# Editing an antibody Fv against an IclR family regulator

The target is an IclR family transcriptional regulator from Pseudomonadota.

Target sequence: MAGSQIERAFSLVESLTGEPQGLPLQTLAERLDIPKSAAHRMLTELVRLGYVRQNRENSRYQLSAKLVALGFRYLASNGADIIQPILDRLAPGQR

Starting Fv, numbered sequentially along each chain: VH: EVQLVESGGGLVQPKGSLKLSCAASGFTEPSPFENWVRQAPGKGLEWVARIFTLFGVVVTYYADSVKDRFTISRDDSQSMLYLQMNNLKTEDTAMYYCVRGFFLYWGQGTSVTVSS VL: DIQMTQSPASLSASVGETVTITCRASGNIGDELAWFQQKQGKSPQLLVYNADELLDGVPSRFSGSGSGTQYSLKINSLQPEDFGSYYCQHNYSHPYTFGGGTKLEIK

The two are predicted to dock like this:
Amino acid sequence: MAGSQIERAFSLVESLTGEPQGLPLQTLAERLDIPKSAAHRMLTELVRLGYVRQNRENSRYQLSAKLVALGFRYLASNGADIIQPILDRLAPGQR
Amino acid sequence: EVQLVESGGGLVQPKGSLKLSCAASGFTEPSPFENWVRQAPGKGLEWVARIFTLFGVVVTYYADSVKDRFTISRDDSQSMLYLQMNNLKTEDTAMYYCVRGFFLYWGQGTSVTVSS
Amino acid sequence: DIQMTQSPASLSASVGETVTITCRASGNIGDELAWFQQKQGKSPQLLVYNADELLDGVPSRFSGSGSGTQYSLKINSLQPEDFGSYYCQHNYSHPYTFGGGTKLEIK
């Protein structure tokens, strides 16, 4: 029973994964083809939960270190099962 | 600027097939959310199918009335959305709209008539 | 599946009047409700999302309200361009269903 809000939230997260400089609200709304205020409402929740942060000087949104720490915690428990498929995709058949 | 244009509608006999297309232009990136919505003559709106893409995973959803007969698909390299309609019934007669994002952008529709 | 019951099915009103259209969901939809306007021969257009947020460019005489299972669209001071059909839709969970529509006609 996944709600459309979950899909939108993870799509916002995905949009930010390749953007170390962050993205402005307008760009995030355009990438999801949703109203700007709908994107803002979702980003505000992600900021409250600490998975996204907004830079106070340029108002861009970035992924927070909390999401990275979550990933490292999981890797510490399951490293080989998670990392090996990723390494295979980045350097398949590495000598 | 931004535009969605449906095509592929027409007259078809019951149990026949049609493939609808939707061409998107003016958008800078493919949408993770795309839908088909239909409207029978003189009737209300009915959501038909949805395709959702996240981290390379593609998920599709269908209304019960079309499940196992219709297939939604997309080609991001050509900015196209498709609806393959098989085993058509008279109750599938409708205007079919391509809808992008969170129902923010709608095409003009393509008409499908299923009649003997 | 969540069903949307929209009322009235049709409504006659004069320019300048205020009208209200209601939509009831068969289960709680968490304010994930949209309103659409469809003019004769045209595609639907989004007016309101998240129950009470107007899309940019929609006149302020439109307002959405409600929560839980009960939602309303209010149109103050009707203008000639407001006549047409109105639909509610939830997008809380799959499948996304529309209400049956309300045809708003000139009295």

All structures and binding outcomes here are computed predictions, and none comes from an assay.

## Step 1

With heavy p.Phe55His and light p.Glu53Val introduced, predicted affinity falls below that of the starting design, which remains the running best. Heavy Phe55 lies against target Glu14 and shares a backbone hydrogen bond with it, while light Glu53 forms a salt bridge with target Arg41. Valine cannot make that bridge, but the variant has no reliable placement, so neither edit can be singled out.

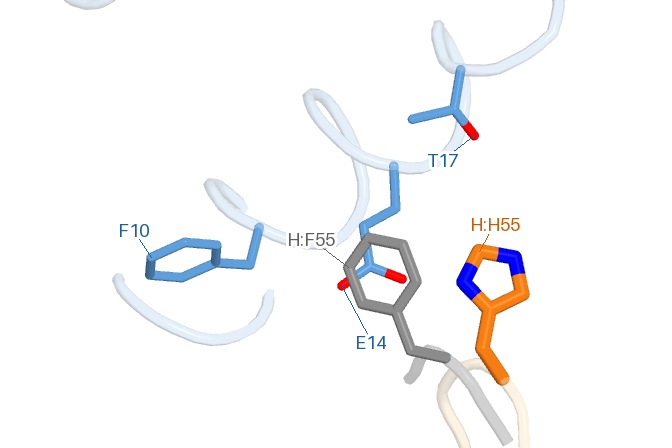
Heavy p.Phe55His near target Phe10, Glu14 and Thr17, with the old side chain gray, the new one orange and target residues blue. Dashes in these pictures mark polar contacts in a single prediction; the text counts only contacts that most of the models share.

## Step 2

The heavy p.Ser31Tyr and p.Arg50Pro variant underperforms the running best in predicted binding. Heavy Ser31 hydrogen-bonds to target Asp33, and heavy Arg50 pairs with target Glu7. The new binding geometry is uncertain, but tyrosine may be too bulky here, and proline removes a charge and could distort the strand.

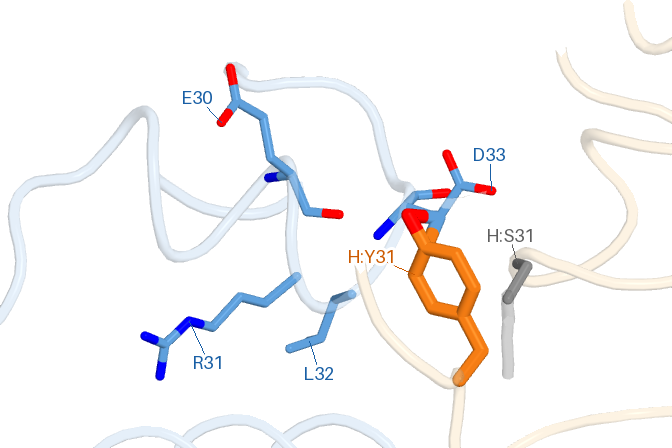
Heavy p.Ser31Tyr near target Glu30, Arg31, Leu32 and Asp33.

## Step 3

When it comes to light p.Gly30Asp and p.Asn91Gln, modelled binding stays about where it was, and neither is kept. Light position 30 makes no stable contact either way. Light Gln91 retains the backbone hydrogen bond to target Ser4, as suits a conservative swap, though heavy Tyr61 loses its bond to target Glu7.

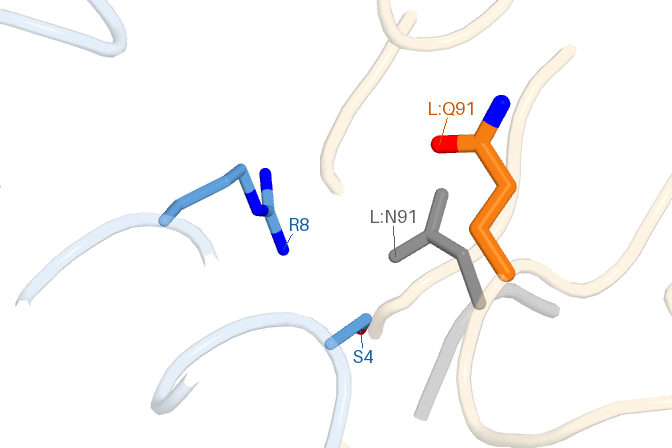
Light p.Asn91Gln beside target Ser4 and Arg8.

## Step 4

For heavy p.Phe27Asn, p.Pro30Asn, p.Phe52Asn and p.Leu54Tyr against the running best, the computed outcome is negative. Heavy Phe27 and Pro30 only graze the target, whereas heavy Phe52 rests on target Glu7 and heavy Leu54 on target Phe10 and Glu14. Disturbed packing along this helix is a plausible cause, although the variant cannot be placed with confidence.

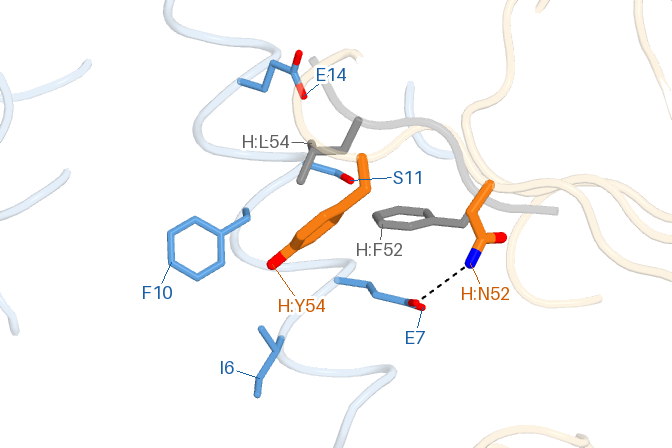
Heavy p.Leu54Tyr and p.Phe52Asn near target Glu7, Phe10, Ser11 and Glu14.

## Step 5

If I had to sum up the prediction for heavy p.Phe52Ile and p.Phe102Thr in a word, it'd be neutral. Heavy Ile52 still meets target Glu7, and heavy Thr102 still meets target Arg8 and Ile34, suggesting that neither ring is essential. The main-chain bond from heavy position 102 to target Asp33 disappears. The running best stands.

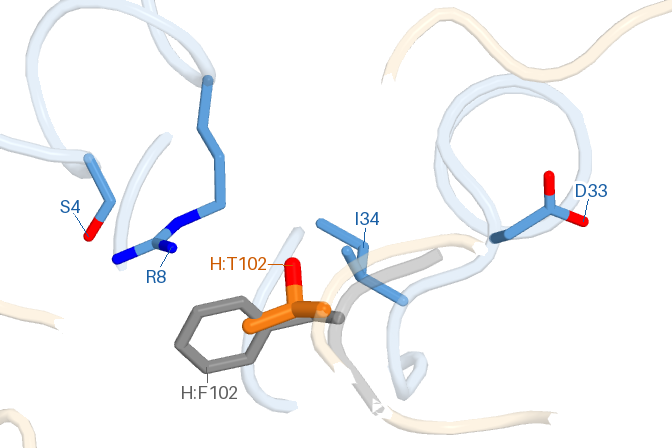
Heavy p.Phe102Thr among target Ser4, Arg8, Asp33 and Ile34.

## Step 6

With heavy p.Phe52Met and light p.Tyr49Arg introduced, expected affinity falls. Heavy Phe52 contacts target Glu7, while light Tyr49, a framework residue, covers target Pro35 and Ala38 and hydrogen-bonds to Ser37. A flexible, charged arginine may suit that small, largely nonpolar patch poorly, but no dependable complex emerges to check this.

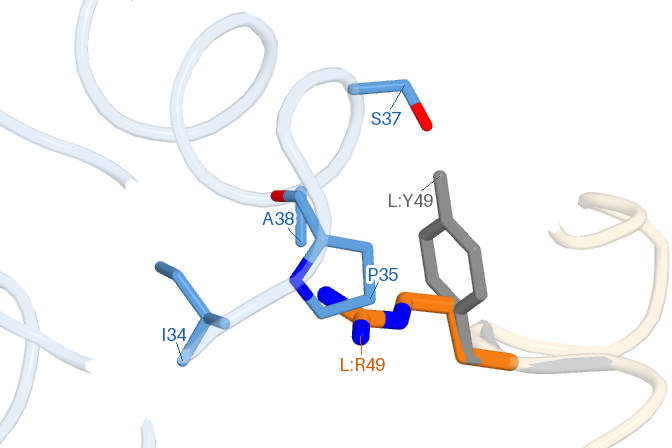
Light p.Tyr49Arg laid onto the earlier design's pose, near target Ile34, Pro35, Ser37 and Ala38.

## Step 7

The heavy p.Pro30Trp and p.Phe102Ile variant outperforms the running best in predicted binding and replaces it. Heavy Trp30, like the proline, only brushes target Arg31. Heavy Ile102 stays against target Arg8 and Ile34 but loses the main-chain bond to Asp33. The smaller hydrophobe may let its neighbours settle closer: heavy Leu104 now reaches target Asp33, and light Asn91 and Tyr96 gain hydrogen bonds to target Arg8 and Ser4, respectively.

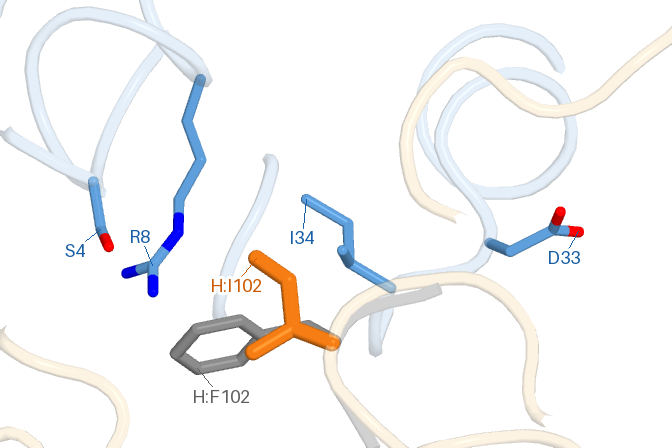
Heavy p.Phe102Ile among target Ser4, Arg8, Asp33 and Ile34.

## Step 8

Now, when it comes to heavy p.Glu34Leu and p.Phe52Val with light p.Tyr49Asn and p.Asn91Asp, modelled binding gets better, and all four carry forward. Heavy position 34 has no lasting contact, and heavy Val52 still meets target Glu7. Light Asn49 keeps target Pro35 and the Ser37 hydrogen bond but gives up Ala38.

Light Asp91 adds a hydrogen bond to target Ser4 and forms a salt bridge with Arg8. That may help offset the lost bridge from heavy Arg50 to target Glu7, though no edit is isolated.

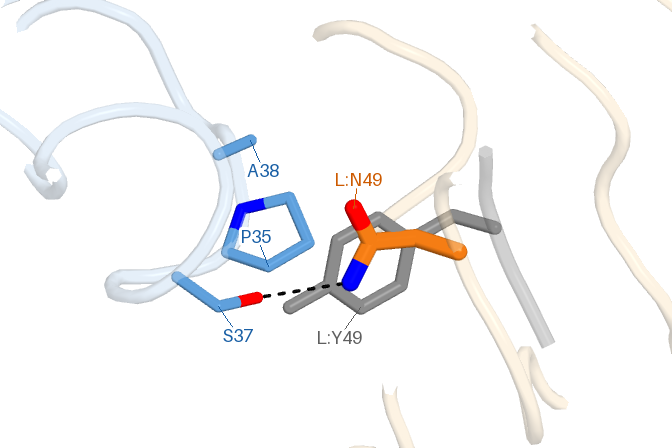
Light p.Tyr49Asn beside target Pro35, Ser37 and Ala38.

## Step 9

For heavy p.Leu54Ile and p.Tyr105Arg plus light p.Asn49Tyr and p.Asn50Tyr, the computed outcome is flat, leaving the running best in place. Heavy Ile54 keeps target Phe10 and trades Ser11 for Glu7. Heavy Arg105 replaces packing against target Asp33 with a salt bridge. Both light tyrosines reach target Ala38, and the hydrogen bond from light position 49 moves from target Ser37 to Arg8. These exchanges seem to cancel out.

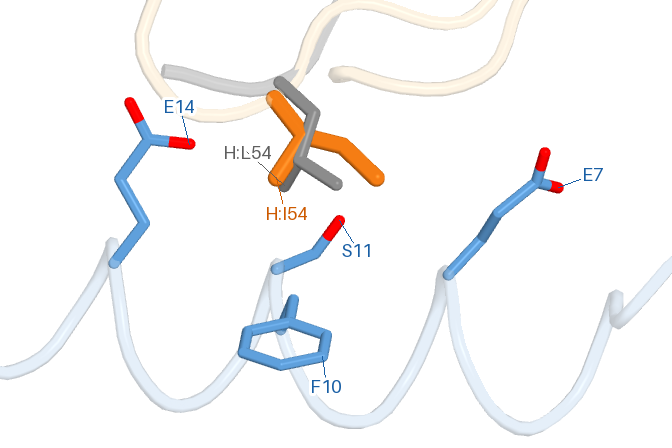
Heavy p.Leu54Ile near target Glu7, Phe10, Ser11 and Glu14.

## Step 10

If I had to sum up the prediction for light p.Glu32Gln and p.Asp91Ser, it'd be far worse. In the running best both acids form salt bridges with target Arg8, and they hydrogen-bond to target Gln5 and Ser4, respectively. The variant finds no convincing binding position, plausibly because the replacements, though polar, cannot balance the arginine's charge.

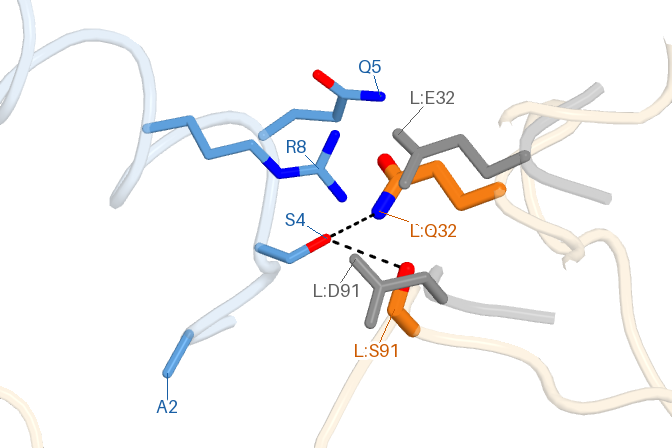
Light p.Glu32Gln and p.Asp91Ser near target Ala2, Ser4, Gln5 and Arg8.

## Step 11

With light p.Asn49Phe and p.Asp56Leu introduced, predicted affinity falls. Light Phe49 covers target Pro35 and Ala38 but has no polar group to hold Ser37, which may explain part of the drop. Light position 56 has no stable contact before or after. Farther away, heavy Pro32 and Phe33 lose touch with target Leu32.

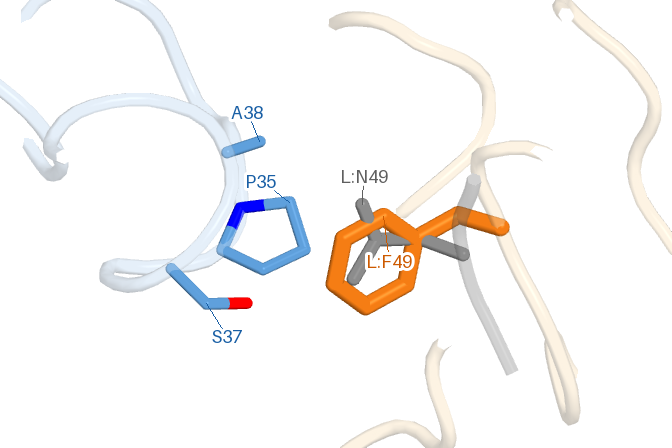
Light p.Asn49Phe beside target Pro35, Ser37 and Ala38.

## Step 12

The heavy p.Ile102Arg and light p.Glu32Trp variant is predicted to underperform the running best by a wide margin. Heavy Ile102 sits against target Ile34, and light Glu32 holds target Gln5 and Arg8. The new contacts are unresolved, but removing an acid while adding a positive charge near target Arg8 is probably unfavourable.

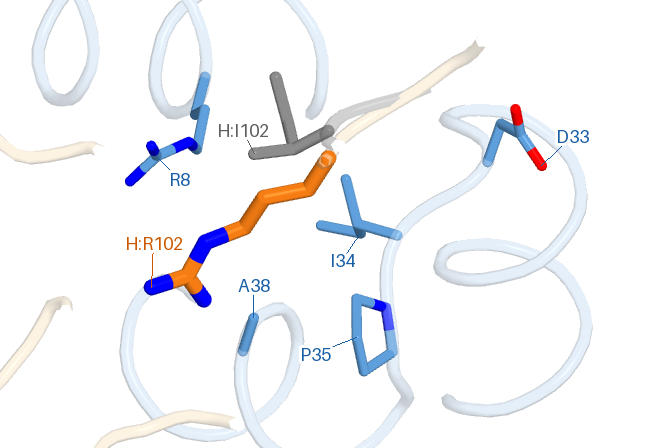
Heavy p.Ile102Arg among target Arg8, Asp33, Ile34 and Pro35.

## Step 13

When it comes to heavy p.Phe103Leu and light p.Glu53Ser, modelled binding gets better, giving a new running best. Heavy position 103 has no persistent contact in either form. Light Ser53 gives up the hydrogen bond to target Ser37 and the bridge to Arg41, and heavy Glu29 lets go of target Arg31. The contacts do not explain this gain.

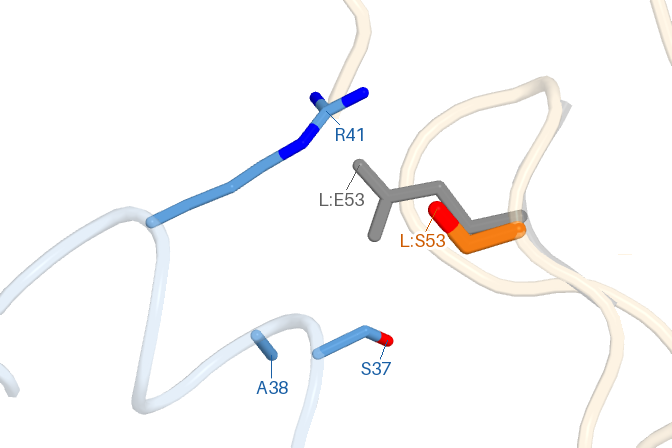
Light p.Glu53Ser near target Ser37, Ala38 and Arg41.

## Step 14

For heavy p.Val52Arg, p.Leu54His and p.Gly101Arg with light p.Glu32Trp, the computed outcome is strongly negative. Heavy Val52 and Leu54 line target Glu7, Phe10 and Ser11, and heavy Gly101 skims target Leu32 and Asp33. No trustworthy arrangement emerges. The arginines may crowd these sites, and tryptophan cannot replace the light Glu32 bridge to target Arg8.

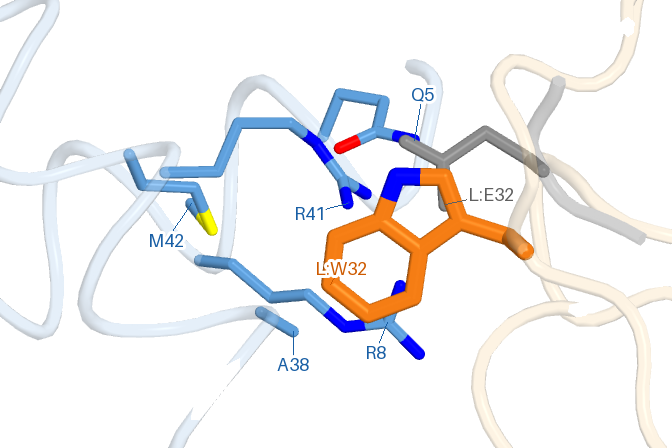
Light p.Glu32Trp near target Gln5, Arg8, Ala38 and Arg41.

## Step 15

In a word, the prediction for light p.Asp91Glu and p.Tyr96Met is neutral, so neither is kept. Light Glu91 exchanges hydrogen bonding with target Ser4 for a backbone bond with Arg8, and light Met96 loses only glancing contact with target Ser4 and Glu7. A longer acid appears tolerable here.

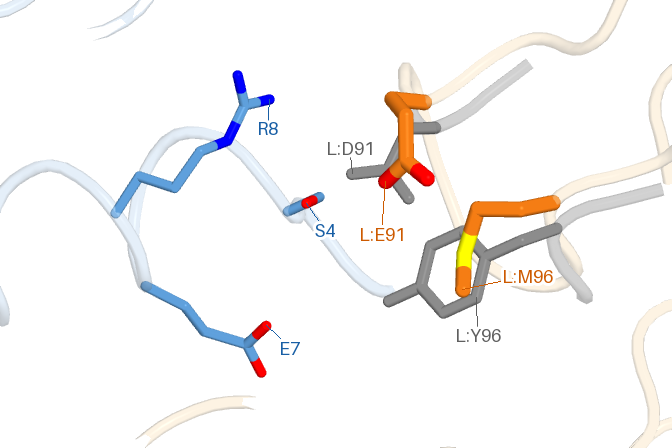
Light p.Asp91Glu and p.Tyr96Met near target Ser4, Glu7 and Arg8.

## Step 16

With heavy p.Trp30Pro and p.Thr53Arg introduced, predicted affinity rises, and both carry forward. The restored heavy Pro30 grazes target Arg31, which the tryptophan no longer does, while heavy Arg53 loses threonine's faint contact with target Glu14. Elsewhere, light Ser53 gains a hydrogen bond to target Arg41, and heavy Phe33 leaves target Ser11 and Leu32. The benefit may be indirect, perhaps through loop shape.

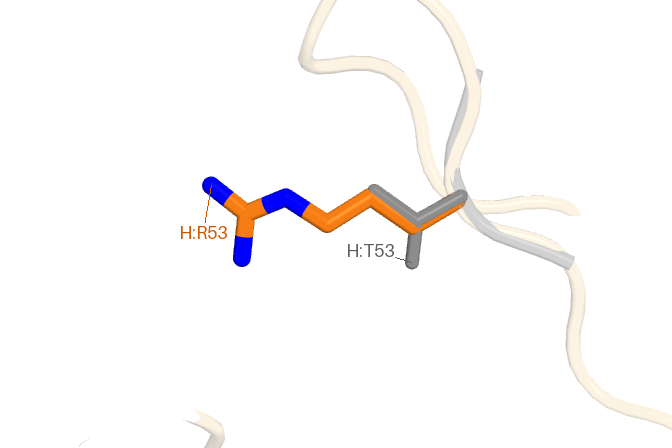
Heavy p.Thr53Arg, with no target residue close enough to draw.

## Step 17

The light p.Gly30Asp and p.His94Tyr variant parallels the running best in predicted binding and is set aside. Light position 30 only skims target Gln5 either way. Light Tyr94 gains contact with target Met1, but a potentially mobile chain end may offer little grip.

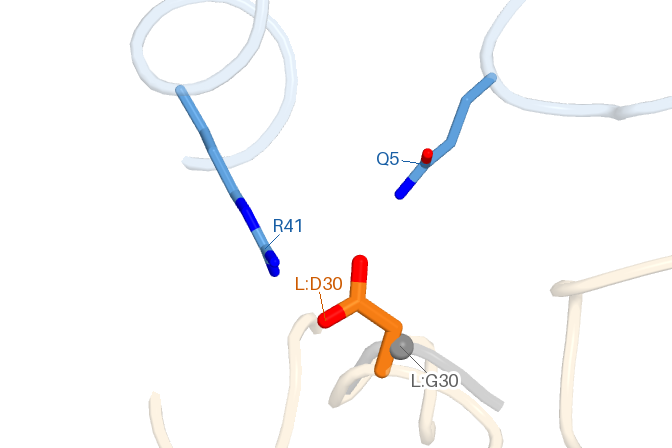
Light p.Gly30Asp near target Gln5 and Arg41.

## Step 18

When it comes to heavy p.Glu29Asp, p.Pro32Gly and p.Ile102Leu with light p.Asp91Leu, modelled binding gets far worse. Heavy Asp29 keeps the bridge to target Arg31, and heavy Leu102 even adds target Pro35. However, heavy Gly32 loses target Leu32, and light Leu91 keeps only the backbone bond to target Ser4. A looser loop and a hydrophobe in a polar site may outweigh the added contacts.

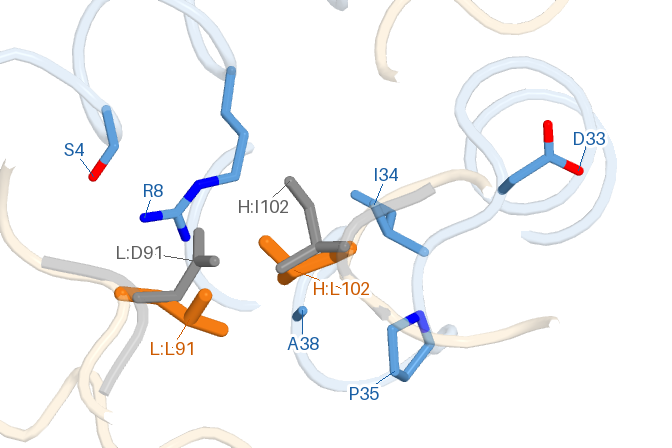
Heavy p.Ile102Leu and light p.Asp91Leu among target Ser4, Arg8, Asp33, Ile34 and Pro35.

## The overall best

The step 16 design is predicted to bind far better than the start, with moderate confidence in its interface. It carries heavy p.Glu34Leu, p.Phe52Val, p.Thr53Arg, p.Phe102Ile and p.Phe103Leu, plus light p.Tyr49Asn, p.Glu53Ser and p.Asn91Asp.

Final sequence: VH: EVQLVESGGGLVQPKGSLKLSCAASGFTEPSPFLNWVRQAPGKGLEWVARIVRLFGVVVTYYADSVKDRFTISRDDSQSMLYLQMNNLKTEDTAMYYCVRGILLYWGQGTSVTVSS VL: DIQMTQSPASLSASVGETVTITCRASGNIGDELAWFQQKQGKSPQLLVNNADSLLDGVPSRFSGSGSGTQYSLKINSLQPEDFGSYYCQHDYSHPYTFGGGTKLEIK

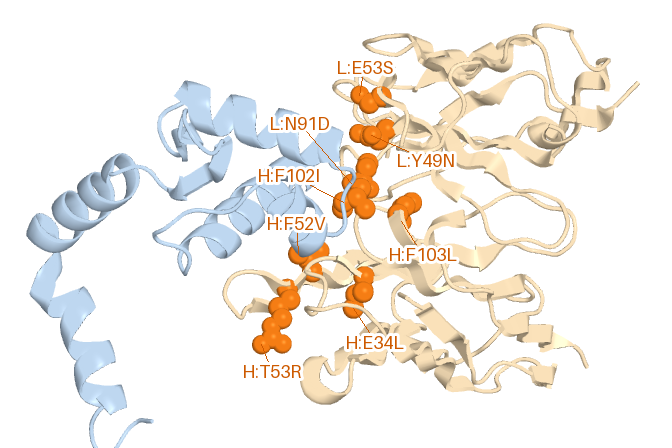
The final complex, with the target pale blue, the binder pale orange and side chains that differ from the start as orange spheres.

## What this target wants

Every step combines edits, so these preferences are inferences. The predictions favour acids at light positions 32 and 91, facing target Ser4, Gln5 and Arg8. Along the same helix they favour hydrophobic cover from heavy Phe33, Val52, Leu54 and Phe55.

Around target Asp33, Ile34 and Pro35, the favoured design uses heavy Ser31 and Arg100 for polar contacts and heavy Ile102 and Leu104 for packing. Light position 49 seems to prefer a side chain that can hydrogen-bond.

The clearest thing to avoid is replacing light Glu32, since every variant that does so is predicted to bind far worse. The predictions also argue against arginine at heavy positions 52, 101 and 102, glycine at heavy position 32, and serine or leucine at light position 91.